# Exploring a minibinder interface on a GreA/GreB domain protein

The starting design is a 90-residue minibinder that lies across a helix and a neighbouring strand of its target, a transcription elongation factor GreA/GreB C-terminal domain-containing protein from Pseudoalteromonas. All structures and binding outcomes here are computed, and none comes from an experiment.

Target sequence, possibly a single domain of the protein: MNKSHVIEHIKFALEAKLSDAKQAAKSAHTDATHEQSAAETQYDSLSIESGYLAHGQSERVNEAHKSIKLFSQSYDIQASPKVVLGSLIQAIDIEDRVHWFYFGPSEGGLKIYLKQALVLVITPSSPIGKAMHNKCKGDECEYVASGQSHCYQIIAIL

Starting binder: EEYPFIFIGFAENATPEVDEEIAALVDEHEEEFERFFRRVLRGEATEEDLEAFFNKHKEKLSDDAIGIFRELLEDNFRLYRNYYKDKAAQ

Folding the sequences together gives this model.
């Protein structure tokens, strides 16, 4: 597993998400303004829903910009013996499956399918992120999510 | 384009077994996935091409993985196509 390679993949994913949010916001805004007459706009539930969708998509653009800025700061973090922002974590579950996590400032839940690996972005605010934060190689991390207990042992921190 | 090929997803209702199955499919056919999504990134792939790509690879998956795979393909197609559109407008 190459940490710089993982970071490059995340960086492209964030740029793609930004572009996607821009296109969605553009389309929703056009629908909201194009499909309406002045009289119909007051009572047209489709126009109201399109307006809410356009606002939601514009907020997604803002969040994508914010994520890109936050990850720019994280890309330069040196390896640490503890799980901190920017750590790439190798862990093993109770069935001996290998898992890869990237401890990021945002985008919790993002999965990157790399050659021979799946990397999941986790954040400090998530249950798994809280369980792993400041842990060291060899430490066990246990947490409950959706009523289920999860346990990982940290194998490596990059 | 200097970025290596990526296939992205979100922590949705896939089990670890489904995640592993899809990851193995993408790894085994990485060059084919890369060629297809590079065409999408260049604006050269259609939704009909996406459907054909899905139908070709779905036969290698369990029933539990097929729906998740379709969703991931559609998401990545949209992301790559919209990346193309955004960069073409600049």
């Amino acid at each position: 597993m190459n940490k710089s390679h993982v970071i490059e993949h995340i960086k492209f994913a964030l740029e793609a998400k930004l572009s996607d949010a821009k296109q969605a916001a553009k389309s929703a805004h056009t629908d909201a303004t194009h499909e309406q007459s002045a009289a119909e706009t007051q009572y047209d539930s489709l126009s109201i829903e399109s307006g809410y969708l356009a606002h939601g998509q514009s907020e997604r653009v803002n969040e994508a910009h914010k994520s890109i800025k936050l990850f720019s700061q994280s890309y330069d973090i040196q390896a640490s013996p503890k799980v901190v922002l920017g750590s790439l974590i190798q862990a093993i579950d109770i069935e001996d499956r290998v898992h890869w996590f990237y401890f990021g400032p945002s985008e919790g839940g993002l999965k990157i399918y790399l050659k021979q690996a799946l990397v999941l972005v986790i954040t400090p605010s998530s249950p798994i992120g809280k369980a792993m934060h400041n842990k060291c190689k060899g430490d066990e991390c246990e947490y409950v999510a959706s009523g289920q207990s999860h346990c990982y042992q940290i194998i490596a921190i990059l | 384009e200097e970025y290596p090929f990526i296939f992205i997803g979100f922590a949705e209702n896939a089990t670890p077994e489904v995640d592993e199955e899809i990851a193995a499919l993408v790894d085994e056919h990485e060059e084919e996935f890369e060629r297809f999504f590079r065409r999408v990134l260049r604006g050269e792939a259609t939704e009909e091409d996406l459907e054909a790509f899905f139908n070709k690879h779905k036969e290698k998956l369990s029933d539990d993985a097929i729906g998740i795979f379709r969703e991931l393909l559609e998401d990545n197609f949209r992301l790559y196509r919209n990346y193309y559109k955004d960069k073409a407008a600049q």

Binder strand 1 pairs with the target strand, with F7, G9 and the adjoining loop residue A11 making backbone hydrogen bonds to target Y113, K111 and G109. Binder helix 1 rests against target Y113 and forms salt bridges with target R97, K111 and K115. The binder's N-terminal loop and helix 3 cover the target helix from H9 to Q23.

Each variant is made from the best design so far, called the parent, and is compared with it. Substitutions are always in the binder.

## 1. N82L

The N82L variant is predicted to bind much more weakly. In the parent, N82 on helix 3 hydrogen-bonds to target D20 and lies against target Q23. With leucine, the binder cannot be placed reliably on the target. Leucine is similar in size but has no polar group, so a likely problem is that it covers a carboxylate without offering it a partner. N82 stays.

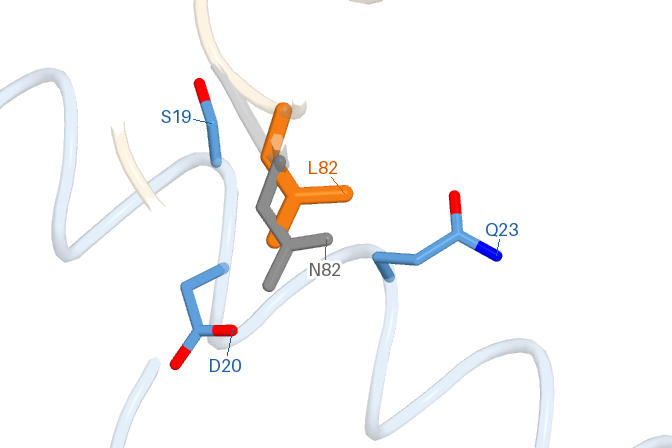
N82L is shown near target S19, D20 and Q23, with the old side chain in gray, the new one in orange and target residues in blue. Here and below, any dashes link polar atoms that lie close in one sampled model; a bond that most other predictions lack is treated as absent in the text.

## 2. P4Y

P4Y is predicted to be neutral. The proline, in the N-terminal loop, rests on target H9, whereas tyrosine hydrogen-bonds to target E8. Nearby, binder Y3 loses its packing on target F12, and binder I6 on target A13. The gain and losses may cancel, and the parent is kept.

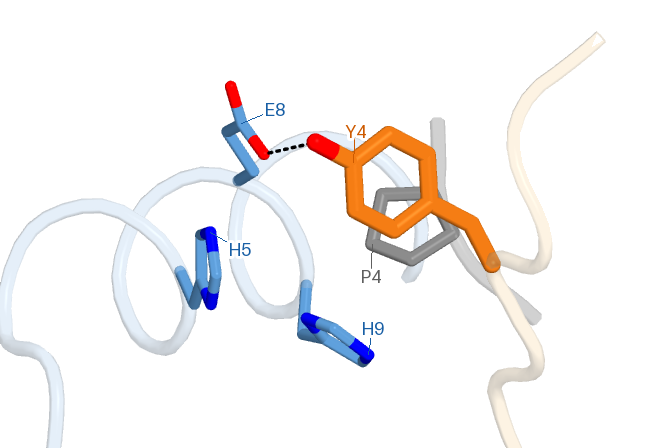
P4Y is shown beside target H5, E8 and H9.

## 3. D27N/N82L

Together, D27N and N82L are predicted to bind far worse. In the parent, D27 on helix 1 touches target K115 and hydrogen-bonds to the backbone of target Q116, while binder N82 engages target D20. The variant has no trustworthy pose from which to read new contacts. N82L alone already has this effect, so little can be learned about D27N. Neither is kept.

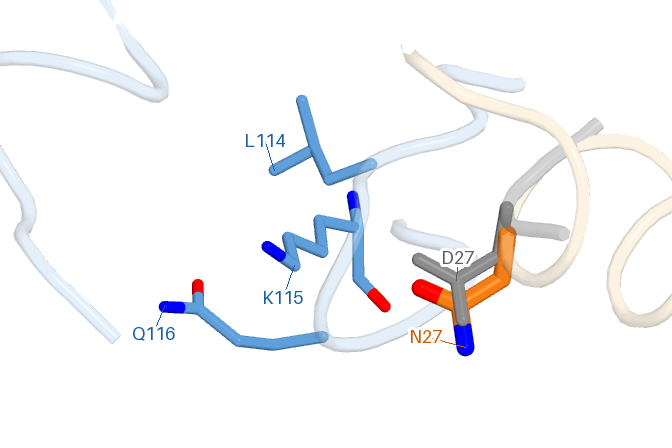
D27N is shown with target L114, K115 and Q116.

## 4. I8M/A23V

With I8M/A23V, the modelled interface improves. On strand 1, isoleucine touches target A13, and the longer methionine also reaches target F12. On helix 1, alanine touches target Y113, and valine extends that contact to target Q116, A117 and L118. Binder A11 loses its hydrogen bond to target G109, but fuller hydrophobic packing plausibly outweighs this. The contributions of the two substitutions cannot be separated here, and both enter the new parent.

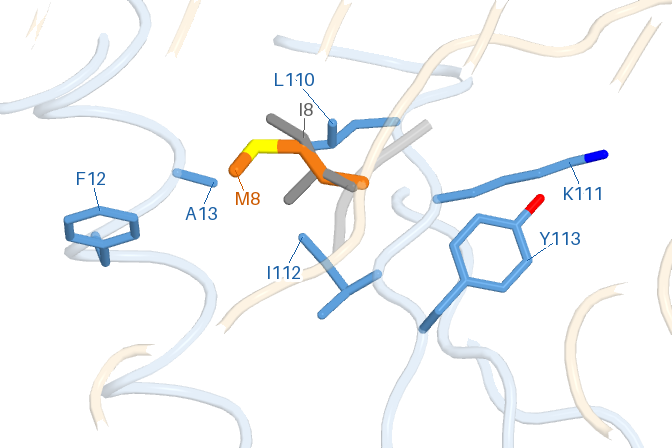
I8M is shown among target F12, A13 and L110 through Y113.

## 5. A14T/Y83R

The pair A14T/Y83R is predicted to be strongly deleterious. In the loop after strand 1, threonine turns a glancing contact with target K111 into a hydrogen bond. On helix 3, arginine gains a salt bridge to target E15 but gives up the tyrosine's packing on target A16 and S19. Binder D86 also loses its salt bridge to target K22. The aromatic ring may help seat helix 3, though either substitution could be responsible. Both are dropped.

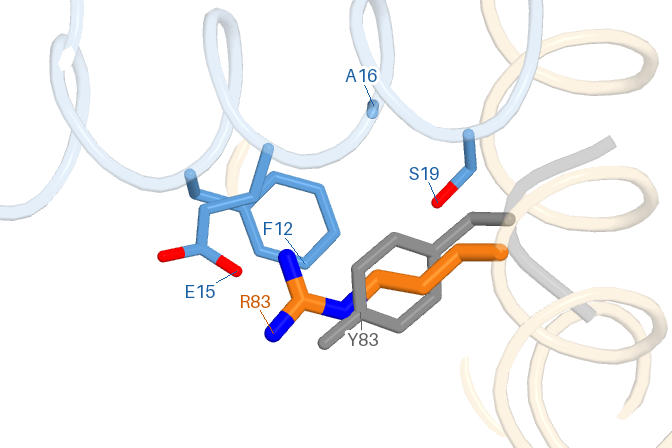
Y83R is shown against target F12, E15, A16 and S19.

## 6. A11G

The A11G variant is predicted to bind more tightly. In the parent, this loop alanine makes a backbone hydrogen bond to target K111. Glycine instead pairs with the backbone of target G109, recovering a bond seen in the starting design, while binder F10 stops packing on that residue. Glycine's wider range of backbone angles may let the end of the strand pair more comfortably. This variant becomes the parent.

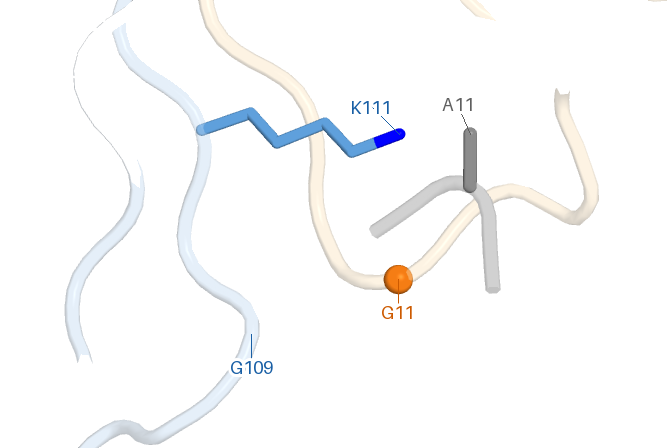
A11G is shown next to target G109 and K111.

## 7. E17R

E17R leaves predicted binding about the same. The glutamate on helix 1 forms a salt bridge with target R97, which the new arginine only grazes. Tolerance of a charge reversal suggests that this bridge contributes little, perhaps because binder E20 also pairs with target R97. The substitution is not adopted.

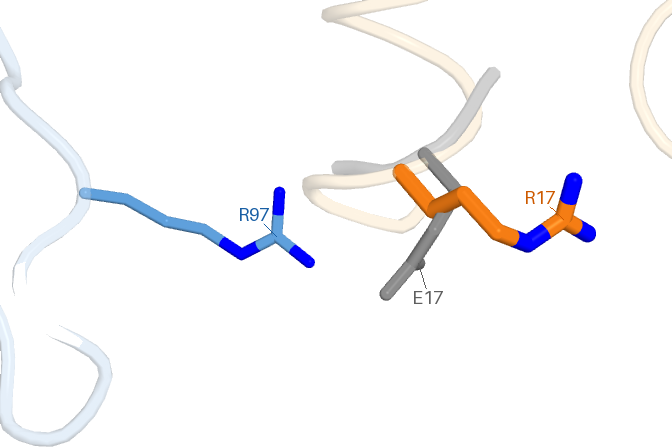
E17R is shown with target R97.

## 8. P16H

The P16H variant is predicted to bind about as well as the parent. Proline on helix 1 rests on target R97, and histidine reaches target H99 as well. However, binder E20 loses its salt bridge to target R97, and binder D27 its packing on target Q116. The trade appears even, and proline stays.

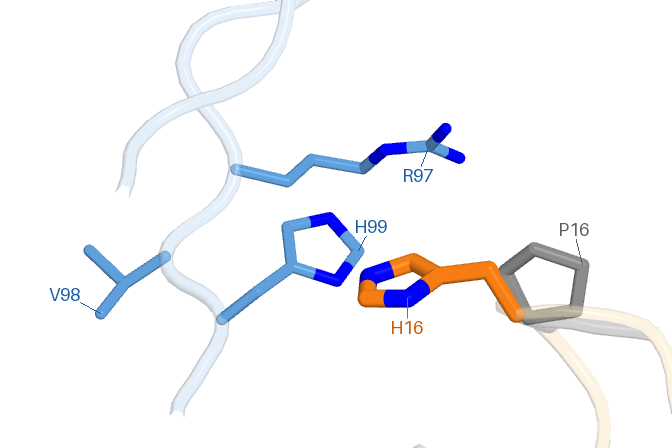
P16H is shown alongside target R97, V98 and H99.

## 9. R78V

With R78V, the modelled interface deteriorates sharply. Arginine on helix 3 lies against target D20 and forms a salt bridge with it, whereas the short, uncharged valine scarcely reaches it. Both length and charge probably matter here. The contrast with E17R suggests that salt bridges can differ greatly in value. R78 is retained.

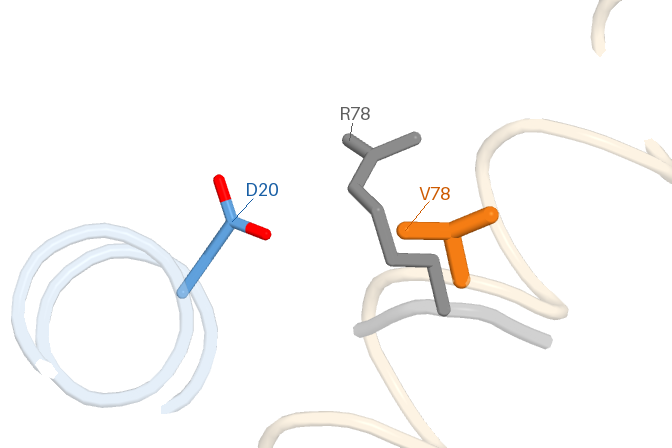
R78V is shown with target D20.

## 10. I22L

I22L makes no appreciable difference to predicted binding. Isoleucine on helix 1 packs against target Y113, while its isomer leucine only brushes the ring. Binder F7, V23 and L72 also contact that tyrosine, which may make this contact dispensable. The parent is unchanged.

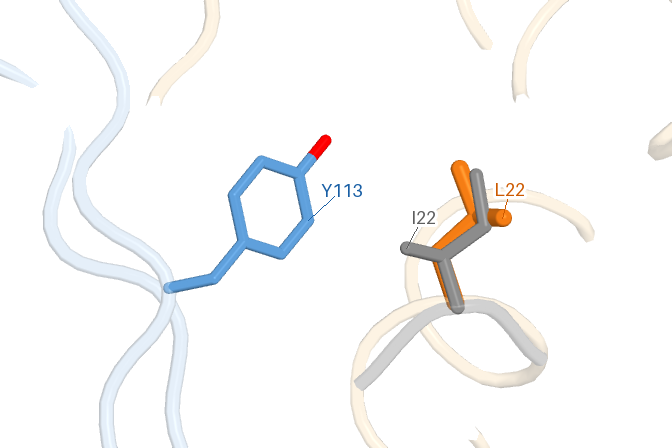
I22L is shown beside target Y113.

## 11. D19G

The D19G variant is predicted to bind far more weakly. Aspartate on helix 1 forms a salt bridge with target K111 and touches target L118. Glycine keeps no lasting contact, and the binder adopts a different pose. The aspartate may fix the binder's orientation, and glycine could also destabilize the helix. D19 stays.

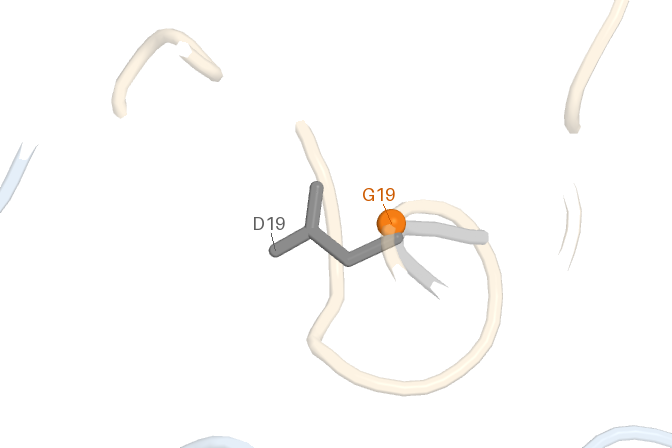
D19G is shown with the old binder laid onto the new pose and no target residue close enough to draw.

## 12. F7G/E20A

F7G/E20A is predicted to bind worse. F7 on strand 1 both packs against target Y113 and pairs with its backbone, and glycine preserves neither interaction. Alanine on helix 1 removes the salt bridge to target R97. Binder I22 and L72 also leave target Y113, and binder G11 loses its bond to target G109. Loosened strand pairing is a plausible cause, although E20A may contribute. Neither is carried forward.

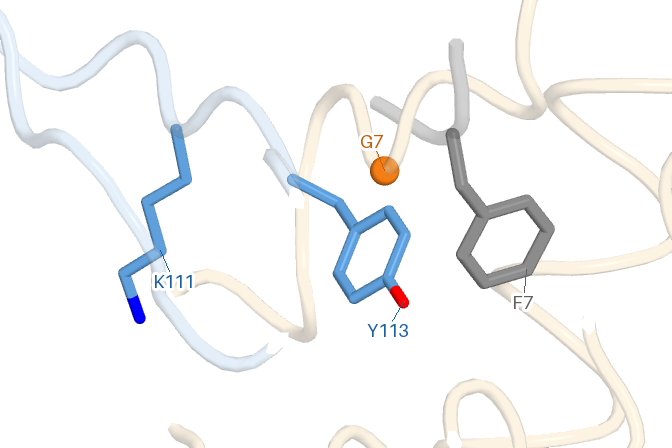
F7G is shown near target K111 and Y113.

## 13. V23A/N82K

Combining V23A with N82K is predicted to be strongly deleterious. Returning to alanine on helix 1 keeps the contact with target Y113 but gives up target Q116 and A117. On helix 3, lysine loses the hydrogen bond to target D20 and only skims target Q23, while binder R78 and D86 lose contacts too. Despite its complementary charge, lysine may be too long for this site. The penalty cannot be divided between the substitutions, and the parent stands.

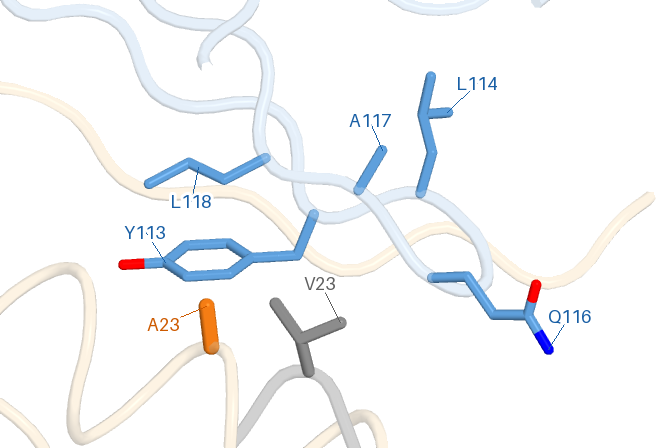
V23A is shown among target Y113, Q116, A117 and L118.

## 14. F10W/L72M

The modelled interface deteriorates with F10W/L72M. In the parent, F10 on strand 1 rests on target L110, and L72 on helix 3 rests on target Y113. Neither replacement holds a consistent contact, and the bond from binder G11 to target G109 disappears. Both new residues are hydrophobic, so shape probably matters at one or both sites. The pair is set aside.

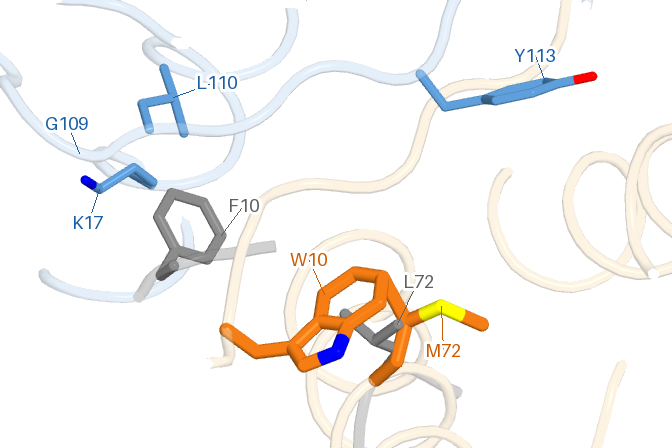
F10W and L72M are shown with target K17, G109, L110 and Y113.

## 15. I6T

I6T is predicted to be beneficial. Isoleucine, just before strand 1, packs against target H9 and F12. Threonine keeps these contacts, adds a hydrogen bond to target H9 and touches target I112. Binder Y3 and P4 also gain packing on target K11 and E8, respectively. Threonine seems to suit this partly polar site because it retains a branched shape while offering the histidine a hydroxyl. This variant becomes the parent.

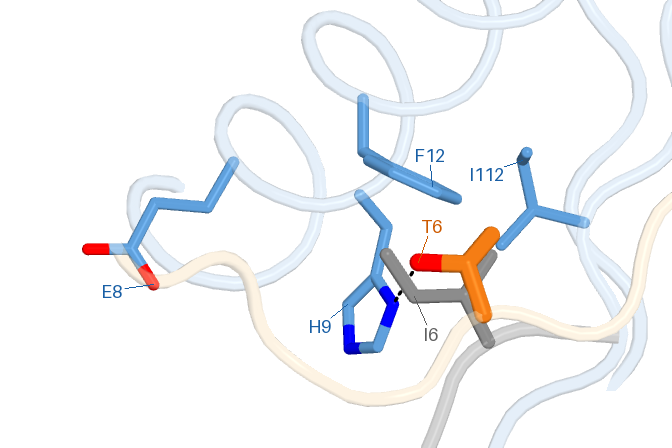
I6T is shown among target E8, H9, F12 and I112.

## 16. Y3F/N82D

Y3F/N82D is predicted to be neutral. In the N-terminal loop, phenylalanine stays on target F12 but loses target K11. On helix 3, aspartate keeps the packing on target D20 and Q23, although it loses the hydrogen bond and brings like charges together. Set beside the leucine and lysine variants, this suggests that a short, polar side chain matters more at binder position 82 than that particular bond. The parent is kept.

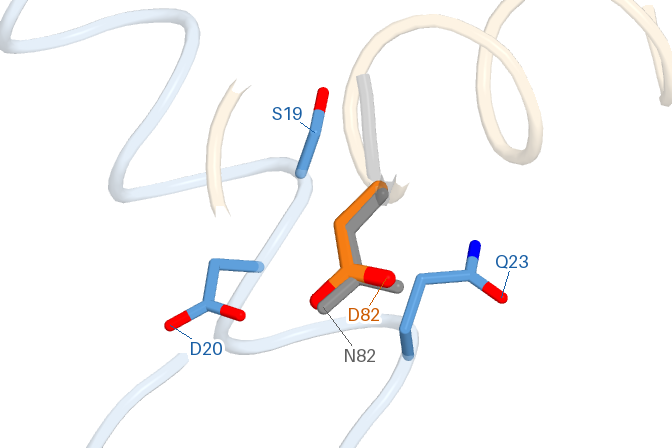
N82D is shown near target S19, D20 and Q23.

## 17. P16G/R78Y

The P16G/R78Y variant is predicted to bind more weakly. Glycine on helix 1 gives up most of the proline's contact with target R97. Tyrosine on helix 3 hardly meets target D20 and cannot replace the arginine's salt bridge. Binder E30 also loses its bridge to target K115. The result fits R78V in suggesting a need for arginine's reach and charge, though P16G may share the cost. Neither is adopted.

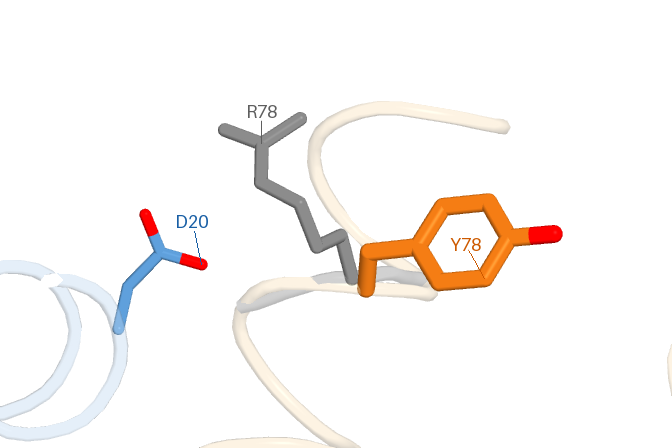
R78Y is shown beside target D20.

## 18. F5Q/F7V

F5Q/F7V is predicted to bind much worse. Glutamine in the N-terminal loop loses the backbone hydrogen bond that F5 makes to target H9. Valine on strand 1 keeps both the packing and the backbone pairing with target Y113, but binder G11 loses its bond to target G109. These changes do not fully explain so large a penalty, and neither substitution is tested alone. Both are discarded.

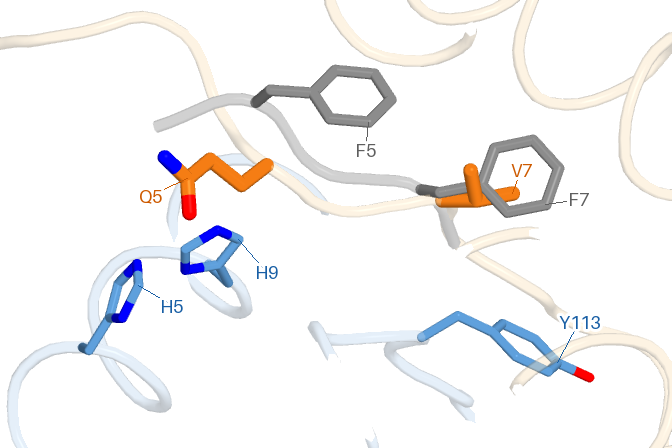
F5Q and F7V are shown with target H5, H9 and Y113.

## The final design

The best design is variant 15, which carries I6T/I8M/A11G/A23V. It is predicted to bind far better than the starting design, and its interface is modelled with confidence.

Final binder: EEYPFTFMGFGENATPEVDEEIVALVDEHEEEFERFFRRVLRGEATEEDLEAFFNKHKEKLSDDAIGIFRELLEDNFRLYRNYYKDKAAQ

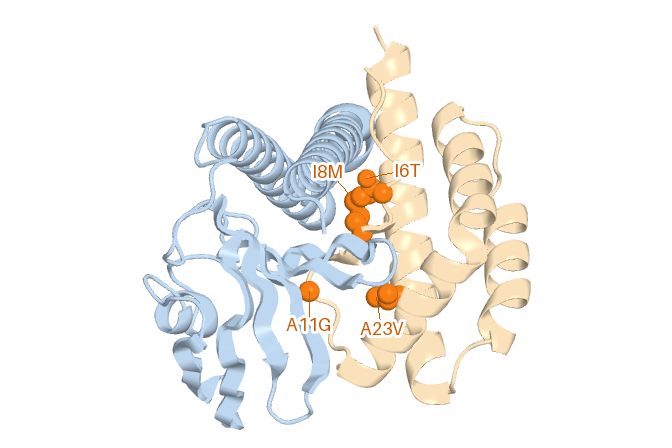
The whole final complex is shown with the target in pale blue, the binder in pale orange and the side chains that differ from the start as orange spheres.

## What this target wants from a binder

The predictions favor a binder strand paired along target G109, K111 and Y113, with glycine at binder position 11 and threonine at position 6 facing target H9. They favor keeping binder F5, F7 and F10, although each was changed only alongside another residue. As a pair, binder M8 and V23 provide the preferred hydrophobic packing around target F12 and Y113.

On helix 1, the predictions favor binder D19 opposite target K111, while binder positions 16, 17 and 22 tolerate some change. On helix 3, they favor the long, positive R78 and a short, polar residue at position 82, both facing target D20. Evidence from paired substitutions also supports keeping the aliphatic L72 and aromatic Y83 in the binder.

The predictions disfavor leucine at binder position 82, glycine at 19 and valine at 78. Less certainly, they also argue against lysine at 82, tyrosine at 78, and any change that trades aromatic packing for a new salt bridge.